Target, the DNA starvation/stationary phase protection protein Dps from Terriglobus: MAKAEAKAQPKSRMYKNRVALADDVKQKVVDVMNVTLGAALDMYSQAKYAHWNVKGINFYQLHLVFDATAKVIFKQIDPIAERITQLGGVAAGTVRQSAEGSPIPPYKTSAVAGLEHLNALADALGTYCKELREASDKIDEIGDGPTSDFYNQLIVDAEEELYFLESHLEAGDVQ

Starting binder: MTKEERIKELKEQIKLNENFKRPYVERIARLAEMLEENKDNPDRRAELIERIEQVTDIFNDLIEILEKTKKELEELQ

In silico complex, binder last:
């Protein structure tokens, strides 16, 4: 199954500020973080899609679970965007920017039943968690330790949510 | 839908929802552990408490649905 390729985002416009990092470090970190922002927006919309569209014998329970997933991701969006602007960047958070920049593959809109949506959303969330870890590592290599540390909480929360979704898959398989 | 088809559907729903209890128990326990890990971070604690309340509400809904489904099955049998 082919992984969707994100199109390269243009470099962010940068504003001068007193944060004690070199200008090229700020630029590189902001550009990495804008990929994360696009991924978070995309992940949120995929969770809402699953929330709206799930059907099947226990759809109501999964309807609520998927909304809970969406809320976890939604709470990550503003902190990501605000850190981008604190570093002097422009948070590239429109729907079209997210669609072009997100590394998450398109949602499998053929999903109907709860297990199909659980699998599709777990796949998407796994890719999001991978993006967070890769972004954190890149930012540390670039030289912005505090921003790399900022990612740690995002990673923990997203991975805990992934575990929660996967626990439902395991429960559905155990008969 | 025939009576026999409804009974089969109810049994499947009960089995799946009984299995779905475990994820919620485990999630609440994990969130409680995270709350204990963050004693000195009020904003984080408020977020975790909100998550615990949300997951608990979903769990209570699961239990209510399960009880209603079991009662309907008893009435058909």
């Amino acid at each position: 199954m082919a992984k969707a390729e994100a199109k390269a985002q243009p470099k962010s416009r940068m504003y001068k500020n007193r944060v004690a990092l070199a200008d090229d470090v700020k630029q590189k970190v902001v550009d990495v973080m804008n990929v994360t922002l696009g991924a978070a927006l995309d992940m949120y919309s995929q969770a809402k899609y699953a929330h709206w569209n799930v059907k099947g014998i226990n759809f109501y329970q999964l309807h609520l679970v998927f909304d809970a997933t969406a809320k976890v991701i939604f709470k990550q969006i503003d902190p990501i965007a605000e850190r981008i602007t604190q570093l002097g960047g422009v948070a590239a958070g429109t729907v079209r920017q997210s669609a072009e920049g997100s590394p998450i593959p398109p949602y499998k809109t053929s999903a109907v039943a709860g297990l199909e949506h659980l699998n599709a959303l777990a796949d998407a969330l796994g890719t999001y968690c991978k993006e967070l870890r890769e972004a954190s590592d890149k930012i540390d290599e670039i030289g912005d330790g505090p921003t790399s540390d900022f990612y740690n909480q995002l990673i923990v929360d997203a991975e805990e949510e992934l575990y929660f979704l996967e626990s439902h898959l395991e429960a559905g398989d155990v008969q | 839908m025939t009576k026999e088809e409804r009974i089969k559907e109810l049994k499947e729903q009960i089995k799946l929802n009984e299995n779905f209890k475990r994820p919620y128990v485990e999630r609440i326990a994990r969130l409680a552990e995270m709350l204990e890990e963050n004693k000195d971070n009020p904003d984080r604690r408020a977020e975790l408490i909100e998550r615990i309340e949300q997951v608990t509400d979903i769990f209570n809904d699961l239990i209510e649905i399960l009880e209603k489904t079991k009662k309907e099955l008893e009435e058909l049998q």

All structures here were computed, as was every verdict on whether binding rose, fell or held; nothing was measured.

## Variant 1: E50S

E50S brought no predicted change in binding from the starting design. E50, on the binder's second helix, had formed a salt bridge with target K75, which the short, neutral serine only grazed. That charge pair apparently contributed little, and the starting design remained the running best.

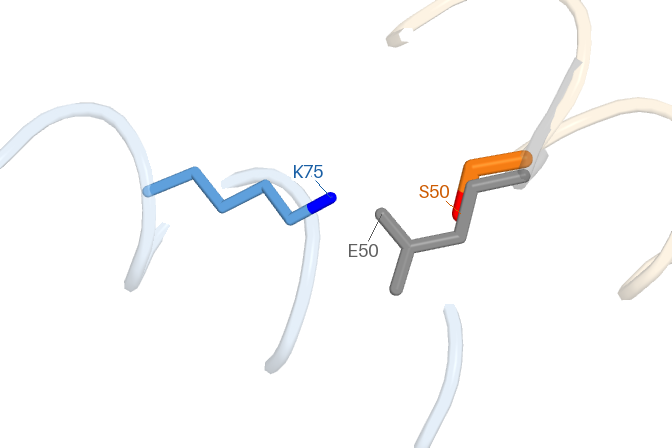
Binder mutation E50S beside target K75, with the old side chain in gray, the new one in orange and target residues in blue. These views use one predicted model apiece and draw its polar contacts as dashes; the discussion ignores those that don't recur across predictions.

## Variant 2: E12Q

With E12Q, the binder was predicted to hold the target just like the running best. E12, on the first helix, had only brushed target I57, and glutamine made no lasting contact. The charge had no target partner to lose, which probably explains the tie. The mutation was not kept.

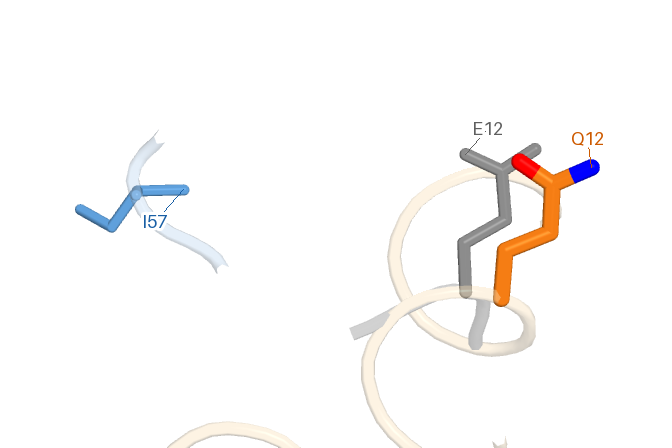
Binder mutation E12Q near target I57.

## Variant 3: K15A

K15A was tried, and modelled binding held steady. The first-helix lysine had scarcely reached Q175, the target's last residue, and alanine had no steady contact. Binder E26 picked up a hydrogen bond to target Y163, without evident benefit. K15 looked dispensable, but it stayed.

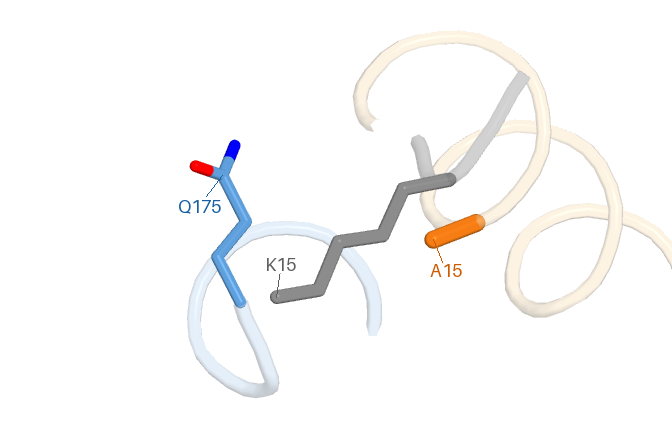
Binder mutation K15A near target Q175.

## Variant 4: Q13A

Set against the running best, Q13A was indistinguishable in predicted binding. Glutamine had only skimmed target I57, whereas alanine rested against that hydrophobic loop residue. Binder I65 also gained packing with target Y60, while binder N17 lost its hydrogen bond to target N58. These changes may have cancelled, and Q13 was retained.

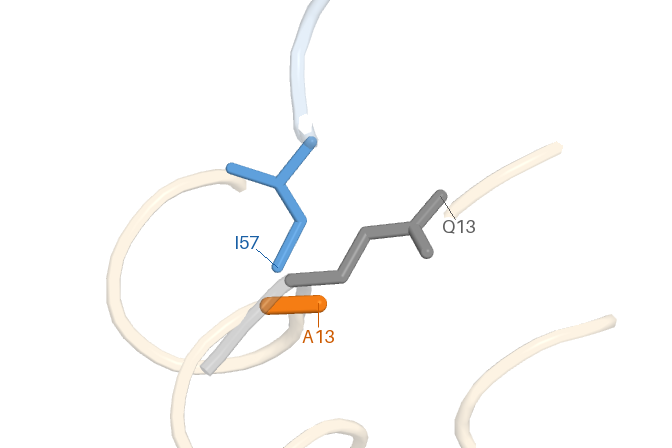
Binder mutation Q13A next to target I57.

## Variant 5: E12A and K15M

Together, E12A and K15M seemed in the model to leave complex formation unaffected. The faint contacts with target I57 and Q175 disappeared, and neither new side chain found a stable partner. As with the earlier single mutations, these positions appeared too peripheral to matter much. Neither mutation was kept.

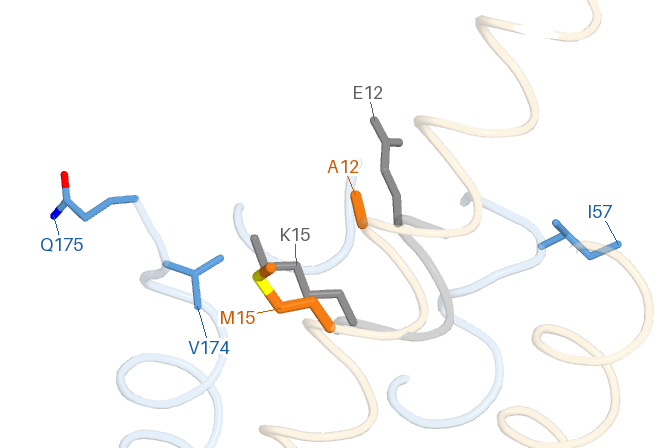
Binder mutations E12A and K15M, with target I57, V174 and Q175.

## Variant 6: I58T

I58T was probably a neutral change, going by the prediction. On the second helix, I58 had lain against target L64 and shared a backbone hydrogen bond with target Q61. Threonine, also branched but smaller and more polar, preserved only the packing.

Elsewhere, binder Y24 lost its hydrogen bond to target H168, and binder R27 lost its hydrogen bond and packing with target E160. In exchange, binder E26 bonded to target Y163 and binder R51 paired with target E161. The trade appeared even, and I58 stayed.

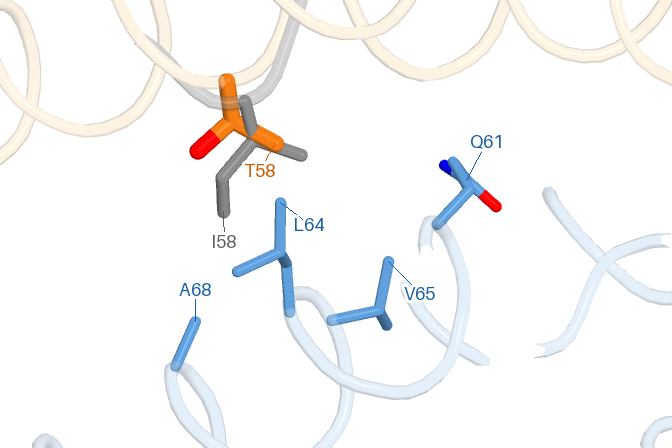
Binder mutation I58T among target Q61, L64, V65 and A68.

## Variant 7: R27K

R27K was a predicted improvement on the running best. From the first helix, R27 had formed salt bridges with target E160 and E161, leaned on E160 and F164, and hydrogen-bonded to the E160 backbone. Lysine kept the salt bridges and the F164 contact but gave up the rest. Binder R51 gained a salt bridge to target E161 and stopped packing against target D157.

The slimmer lysine may have let both basic residues settle more comfortably on this acidic patch, though the contacts did not clearly explain the gain. R27K became the running best.

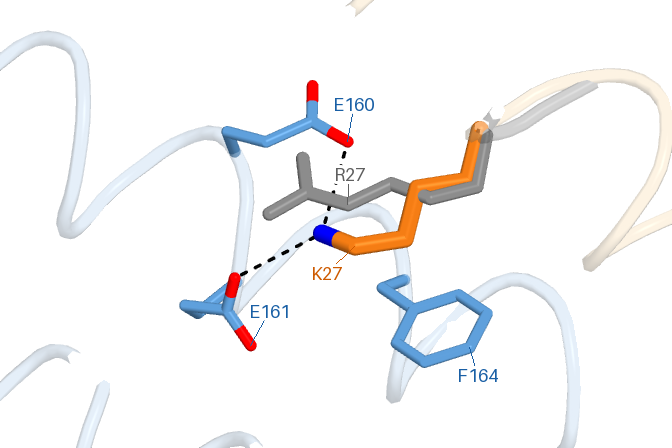
Binder mutation R27K facing target E160, E161 and F164.

## Variant 8: R30K and E47Q

With R30K and E47Q, the binder was predicted to bind far more loosely. R30, on the first helix, had lain against target E160 and Y163 and formed a salt bridge with E160; lysine hardly reached that glutamate. On the second helix, E47Q removed a negative charge from near target D157 and made no steady contact.

The salt bridges from binder K27 to target E161 and from binder R51 to target D157 also went, although binder I65 gained contact with target Y60. Relieving repulsion would normally help, so losing arginine's reach and broad charged head was the likelier cause, but neither mutation was tested alone. Both were discarded.

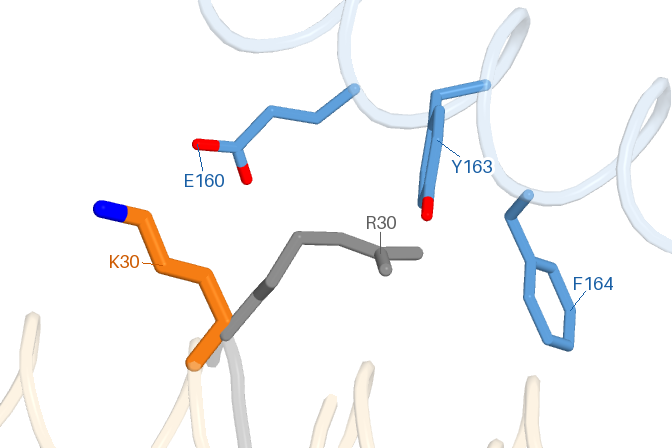
Binder mutation R30K, with target E160, Y163 and F164.

## Variant 9: E26Y

E26Y was tried, and binding dropped sharply, per the model. E26, on the first helix, had only lightly touched target Y163 and S167. With tyrosine there, the binder could not be placed on the target with confidence, so no contacts could explain the result. The ring may have been too bulky for this site. E26 stayed.

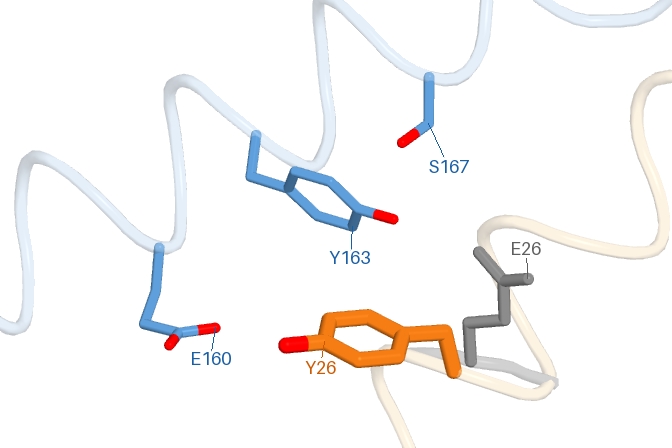
Binder mutation E26Y, with target E160, Y163 and S167.

## Variant 10: K27Y and M34K

Compared with the running best, the K27Y and M34K variant was far inferior in predicted binding. Tyrosine lay against target E160 and F164 but could not replace lysine's salt bridges to E160 and E161. Farther along the first helix, M34K exchanged packing on target E160 for a salt bridge to it.

Binder Y24 lost its packing with target Q61 and V65, and binder R30 its packing with target E160, while binder I65 met target Y60. A large ring at 27 may have disturbed its neighbours, but M34K could also have been responsible. Neither was carried forward.

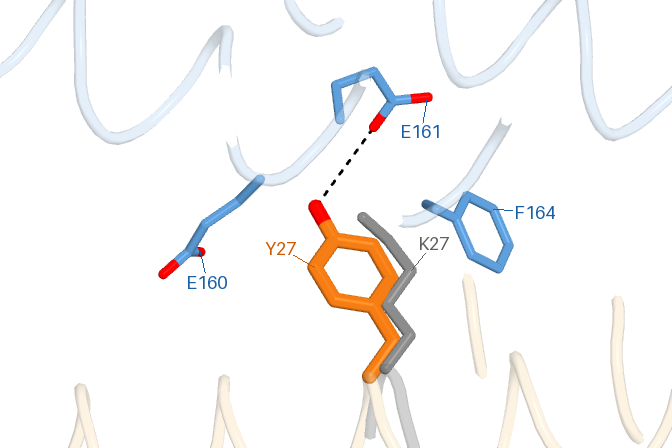
Binder mutation K27Y against target E160, E161 and F164.

## Variant 11: R51W

Relative to the running best, R51W was predicted to favor complex formation. The second-helix arginine had made salt bridges with target D157 and E161. Tryptophan instead spread across target V72, D157 and E160. Binder F20 gained packing with target L62 and binder I65 with target Y60, while binder Y24 lost its packing with target Q61 and V65 and its hydrogen bond to H168.

Acidic side chains have nonpolar stems, and covering those along with a valine was plausibly worth more than the charge pairs. R51W joined R27K in the running best.

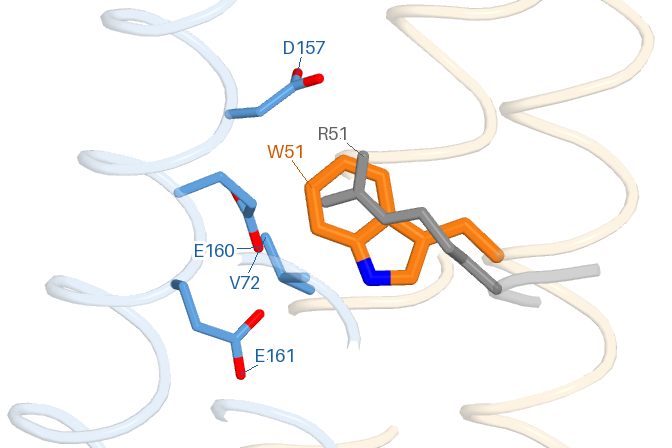
Binder mutation R51W, with target V72, D157, E160 and E161.

## Variant 12: E12P and W51N

E12P with W51N probably made a much worse binder, by the model's estimate. E12 had by then been resting on target I57, and proline lost that contact. Asparagine kept none of tryptophan's packing with target V72, D157 and E160.

The binder shifted on the target. Its L16 moved from target N58 to L115, its F20 and P23 left target A171, and F20 and Y24 met target N58 and Q61, respectively. Losing the large ring could explain the drop, but proline also disrupts helices, so the effects could not be separated. Both mutations were dropped.

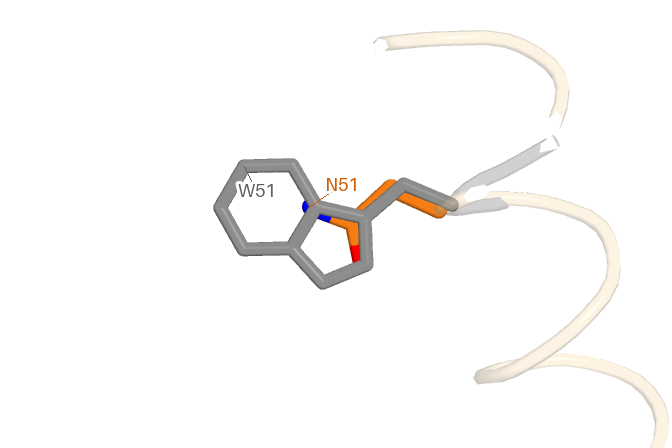
Binder mutation W51N, with the old binder laid onto the new pose and no target residue close enough to draw.

## Variant 13: F20W and W51M

F20W with W51M was a predicted regression from the running best. On the first helix, F20 had sat against target L62, H168, A171 and G172. Tryptophan contacted target N58, L62, L118 and H168 and hydrogen-bonded to the H168 backbone. Methionine at 51, although hydrophobic, made no lasting contact.

The binder again shifted. Its Y24 regained target V65 and the hydrogen bond to H168, and its E26 bonded to target Y163, but L16, N19 and P23 lost packing with target N58, A171 and H168, respectively. Both replacements of W51 had now coincided with a shift, suggesting that its broad ring helped seat the binder. This pair was not kept.

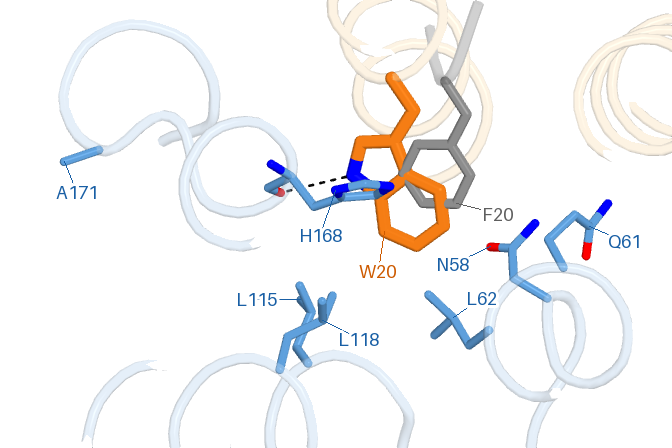
Binder mutation F20W, with target N58, Q61, L62, L115, L118, H168 and A171.

## Variant 14: E50K

With E50K, the binder was expected to bind much like the running best. The mutation replaced the salt bridge to target K75 with two positive charges close together. Flexible, exposed lysines can avoid each other, which may explain the tolerance. Together with E50S, this suggested that charge at 50 mattered little. E50 stayed.

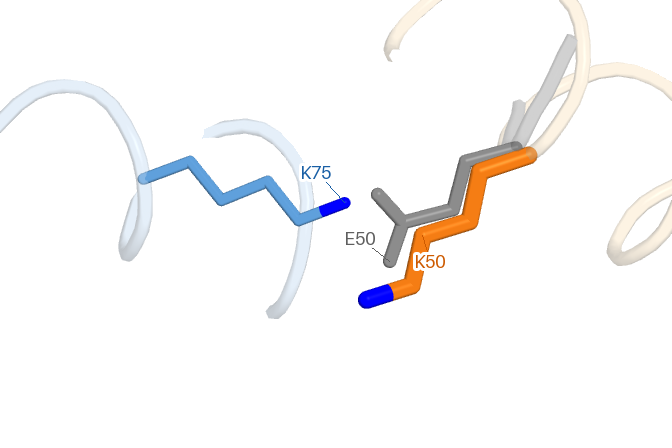
Binder mutation E50K beside target K75.

## Variant 15: K27H and D61T

K27H and D61T were tried together, and modelled binding rose. Histidine gave up lysine's salt bridges to target E160 and E161, but hydrogen-bonded to E160 and nestled against both E160 and F164. On the second helix, D61 had touched target L64, and threonine added contact with target Y60. Binder Q54 gained packing with target A68 and binder I58 a backbone hydrogen bond with target Q61, while binder F20 and I65 lost target L62 and Y60, respectively.

A positive charge at 27 thus seemed unnecessary. A compact polar ring may have fitted better than tyrosine had, and uncharged threonine may have suited the hydrophobic Y60 and L64 better than aspartate. The credit could not be divided, and both mutations entered the running best.

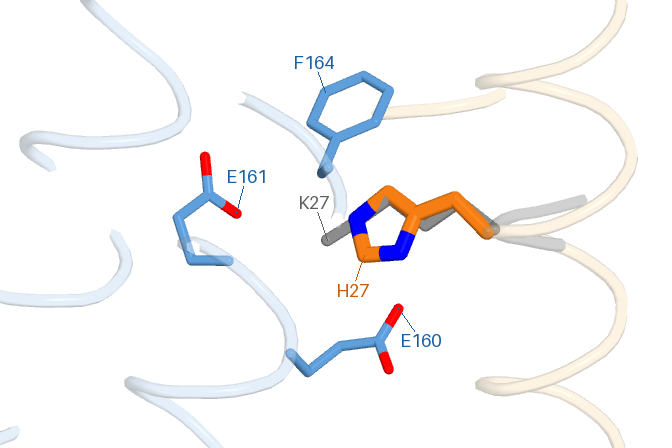
Binder mutation K27H against target E160, E161 and F164.

## Variant 16: N17Y and F20W

Against the running best, the N17Y and F20W variant was superior in predicted binding. Tyrosine preserved asparagine's hydrogen bond to target N58, and binder Q13 gained one to the same residue. F20 had been touching only target H168 and A171. Tryptophan kept those, reached target N58, Q61, L62 and V174, and hydrogen-bonded to the H168 backbone.

The larger ring seemed to fill this site better, and it offered an NH donor that phenylalanine lacks. Its success here pointed to W51M as the likelier problem in variant 13, though N17Y may have contributed and the background had changed. Both mutations were carried forward.

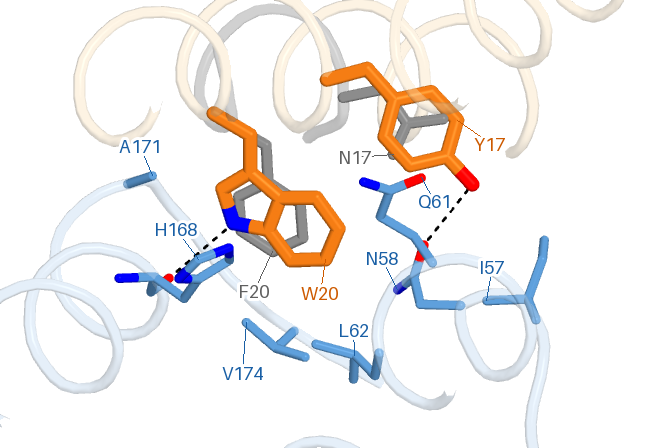
Binder mutations N17Y and F20W, with target I57, N58, Q61, L62, H168, A171 and V174.

## Variant 17: T61I

T61I seemed, computationally, to leave complex formation as it was. Isoleucine lay against target Y60 and L64 just as threonine had. Its extra hydrophobic bulk found no new partner, and the threonine hydroxyl was apparently not needed. T61 stayed.

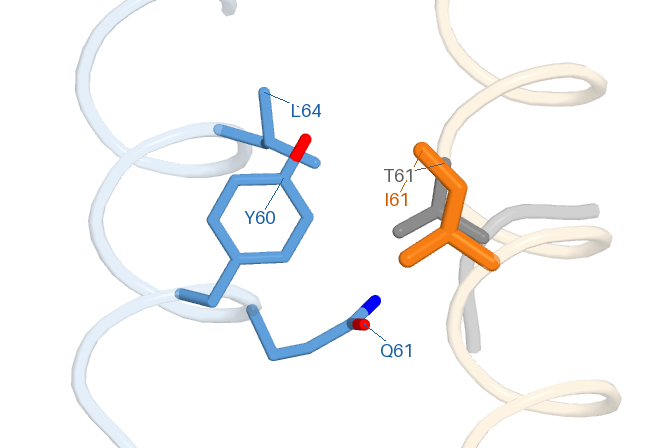
Binder mutation T61I, with target Y60, Q61 and L64.

## Variant 18: Q54L

Q54L was predicted to be another neutral change. On the second helix, leucine rested on target A68 and K71 as glutamine had, suggesting that similar size mattered more than polarity. Binder Y17 gained packing with target N58, while binder Q13 lost its hydrogen bond to N58 and binder E50 its salt bridge to target K71. The mutation was not kept.

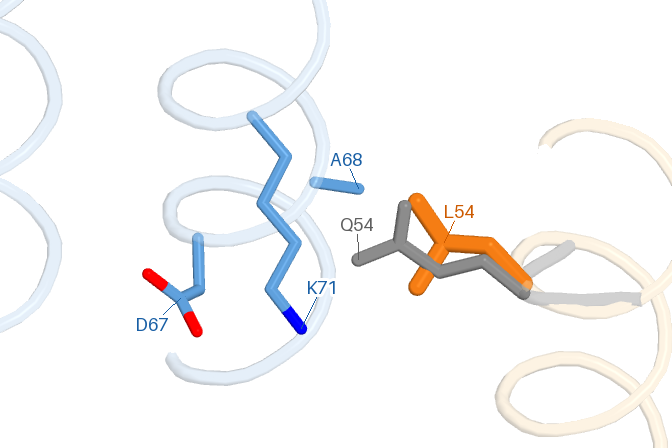
Binder mutation Q54L, with target D67, A68 and K71.

## The final design

The best design overall was variant 16, carrying N17Y, F20W, R27H, R51W and D61T. It was predicted to bind far better than the start, with a confidently modelled interface.

Final binder: MTKEERIKELKEQIKLYENWKRPYVEHIARLAEMLEENKDNPDRRAELIEWIEQVTDIFNTLIEILEKTKKELEELQ

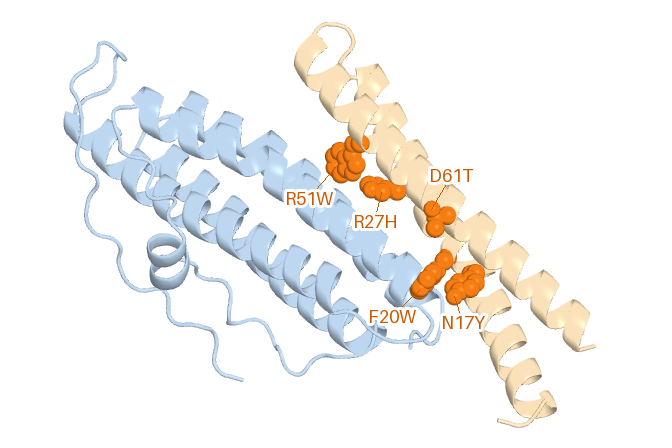
The whole final complex, with the target in pale blue, the binder in pale orange and side chains that differ from the start as orange spheres.

## What this target wants

The predictions favored a large aromatic residue on each binder helix. W51 covered target V72 and the stems of D157 and E160, and was the clearest case because it was tested alone. W20, introduced with Y17, filled the site around target L62, H168 and A171 and bonded to the backbone there. Binder N19 and Y24 added hydrogen bonds to target A171, Q61 and H168, though neither position was varied.

Around target E160 and F164, the predictions favored lysine over arginine at binder 27, and then histidine in combination with T61, while arginine remained the safer choice at 30. Against target Y60 and L64, threonine and isoleucine served equally at binder 61. Binder positions 12, 13, 15, 50, 54 and 58 tolerated substitutions without gaining from them.

The predictions argued against tyrosine at binder 26. Less firmly, because these came in pairs, they also disfavored shrinking W51, proline at 12, R30K with E47Q, and tyrosine at 27 with M34K. Overall, close packing supported by hydrogen bonds appeared more valuable than pairing every charge on the target.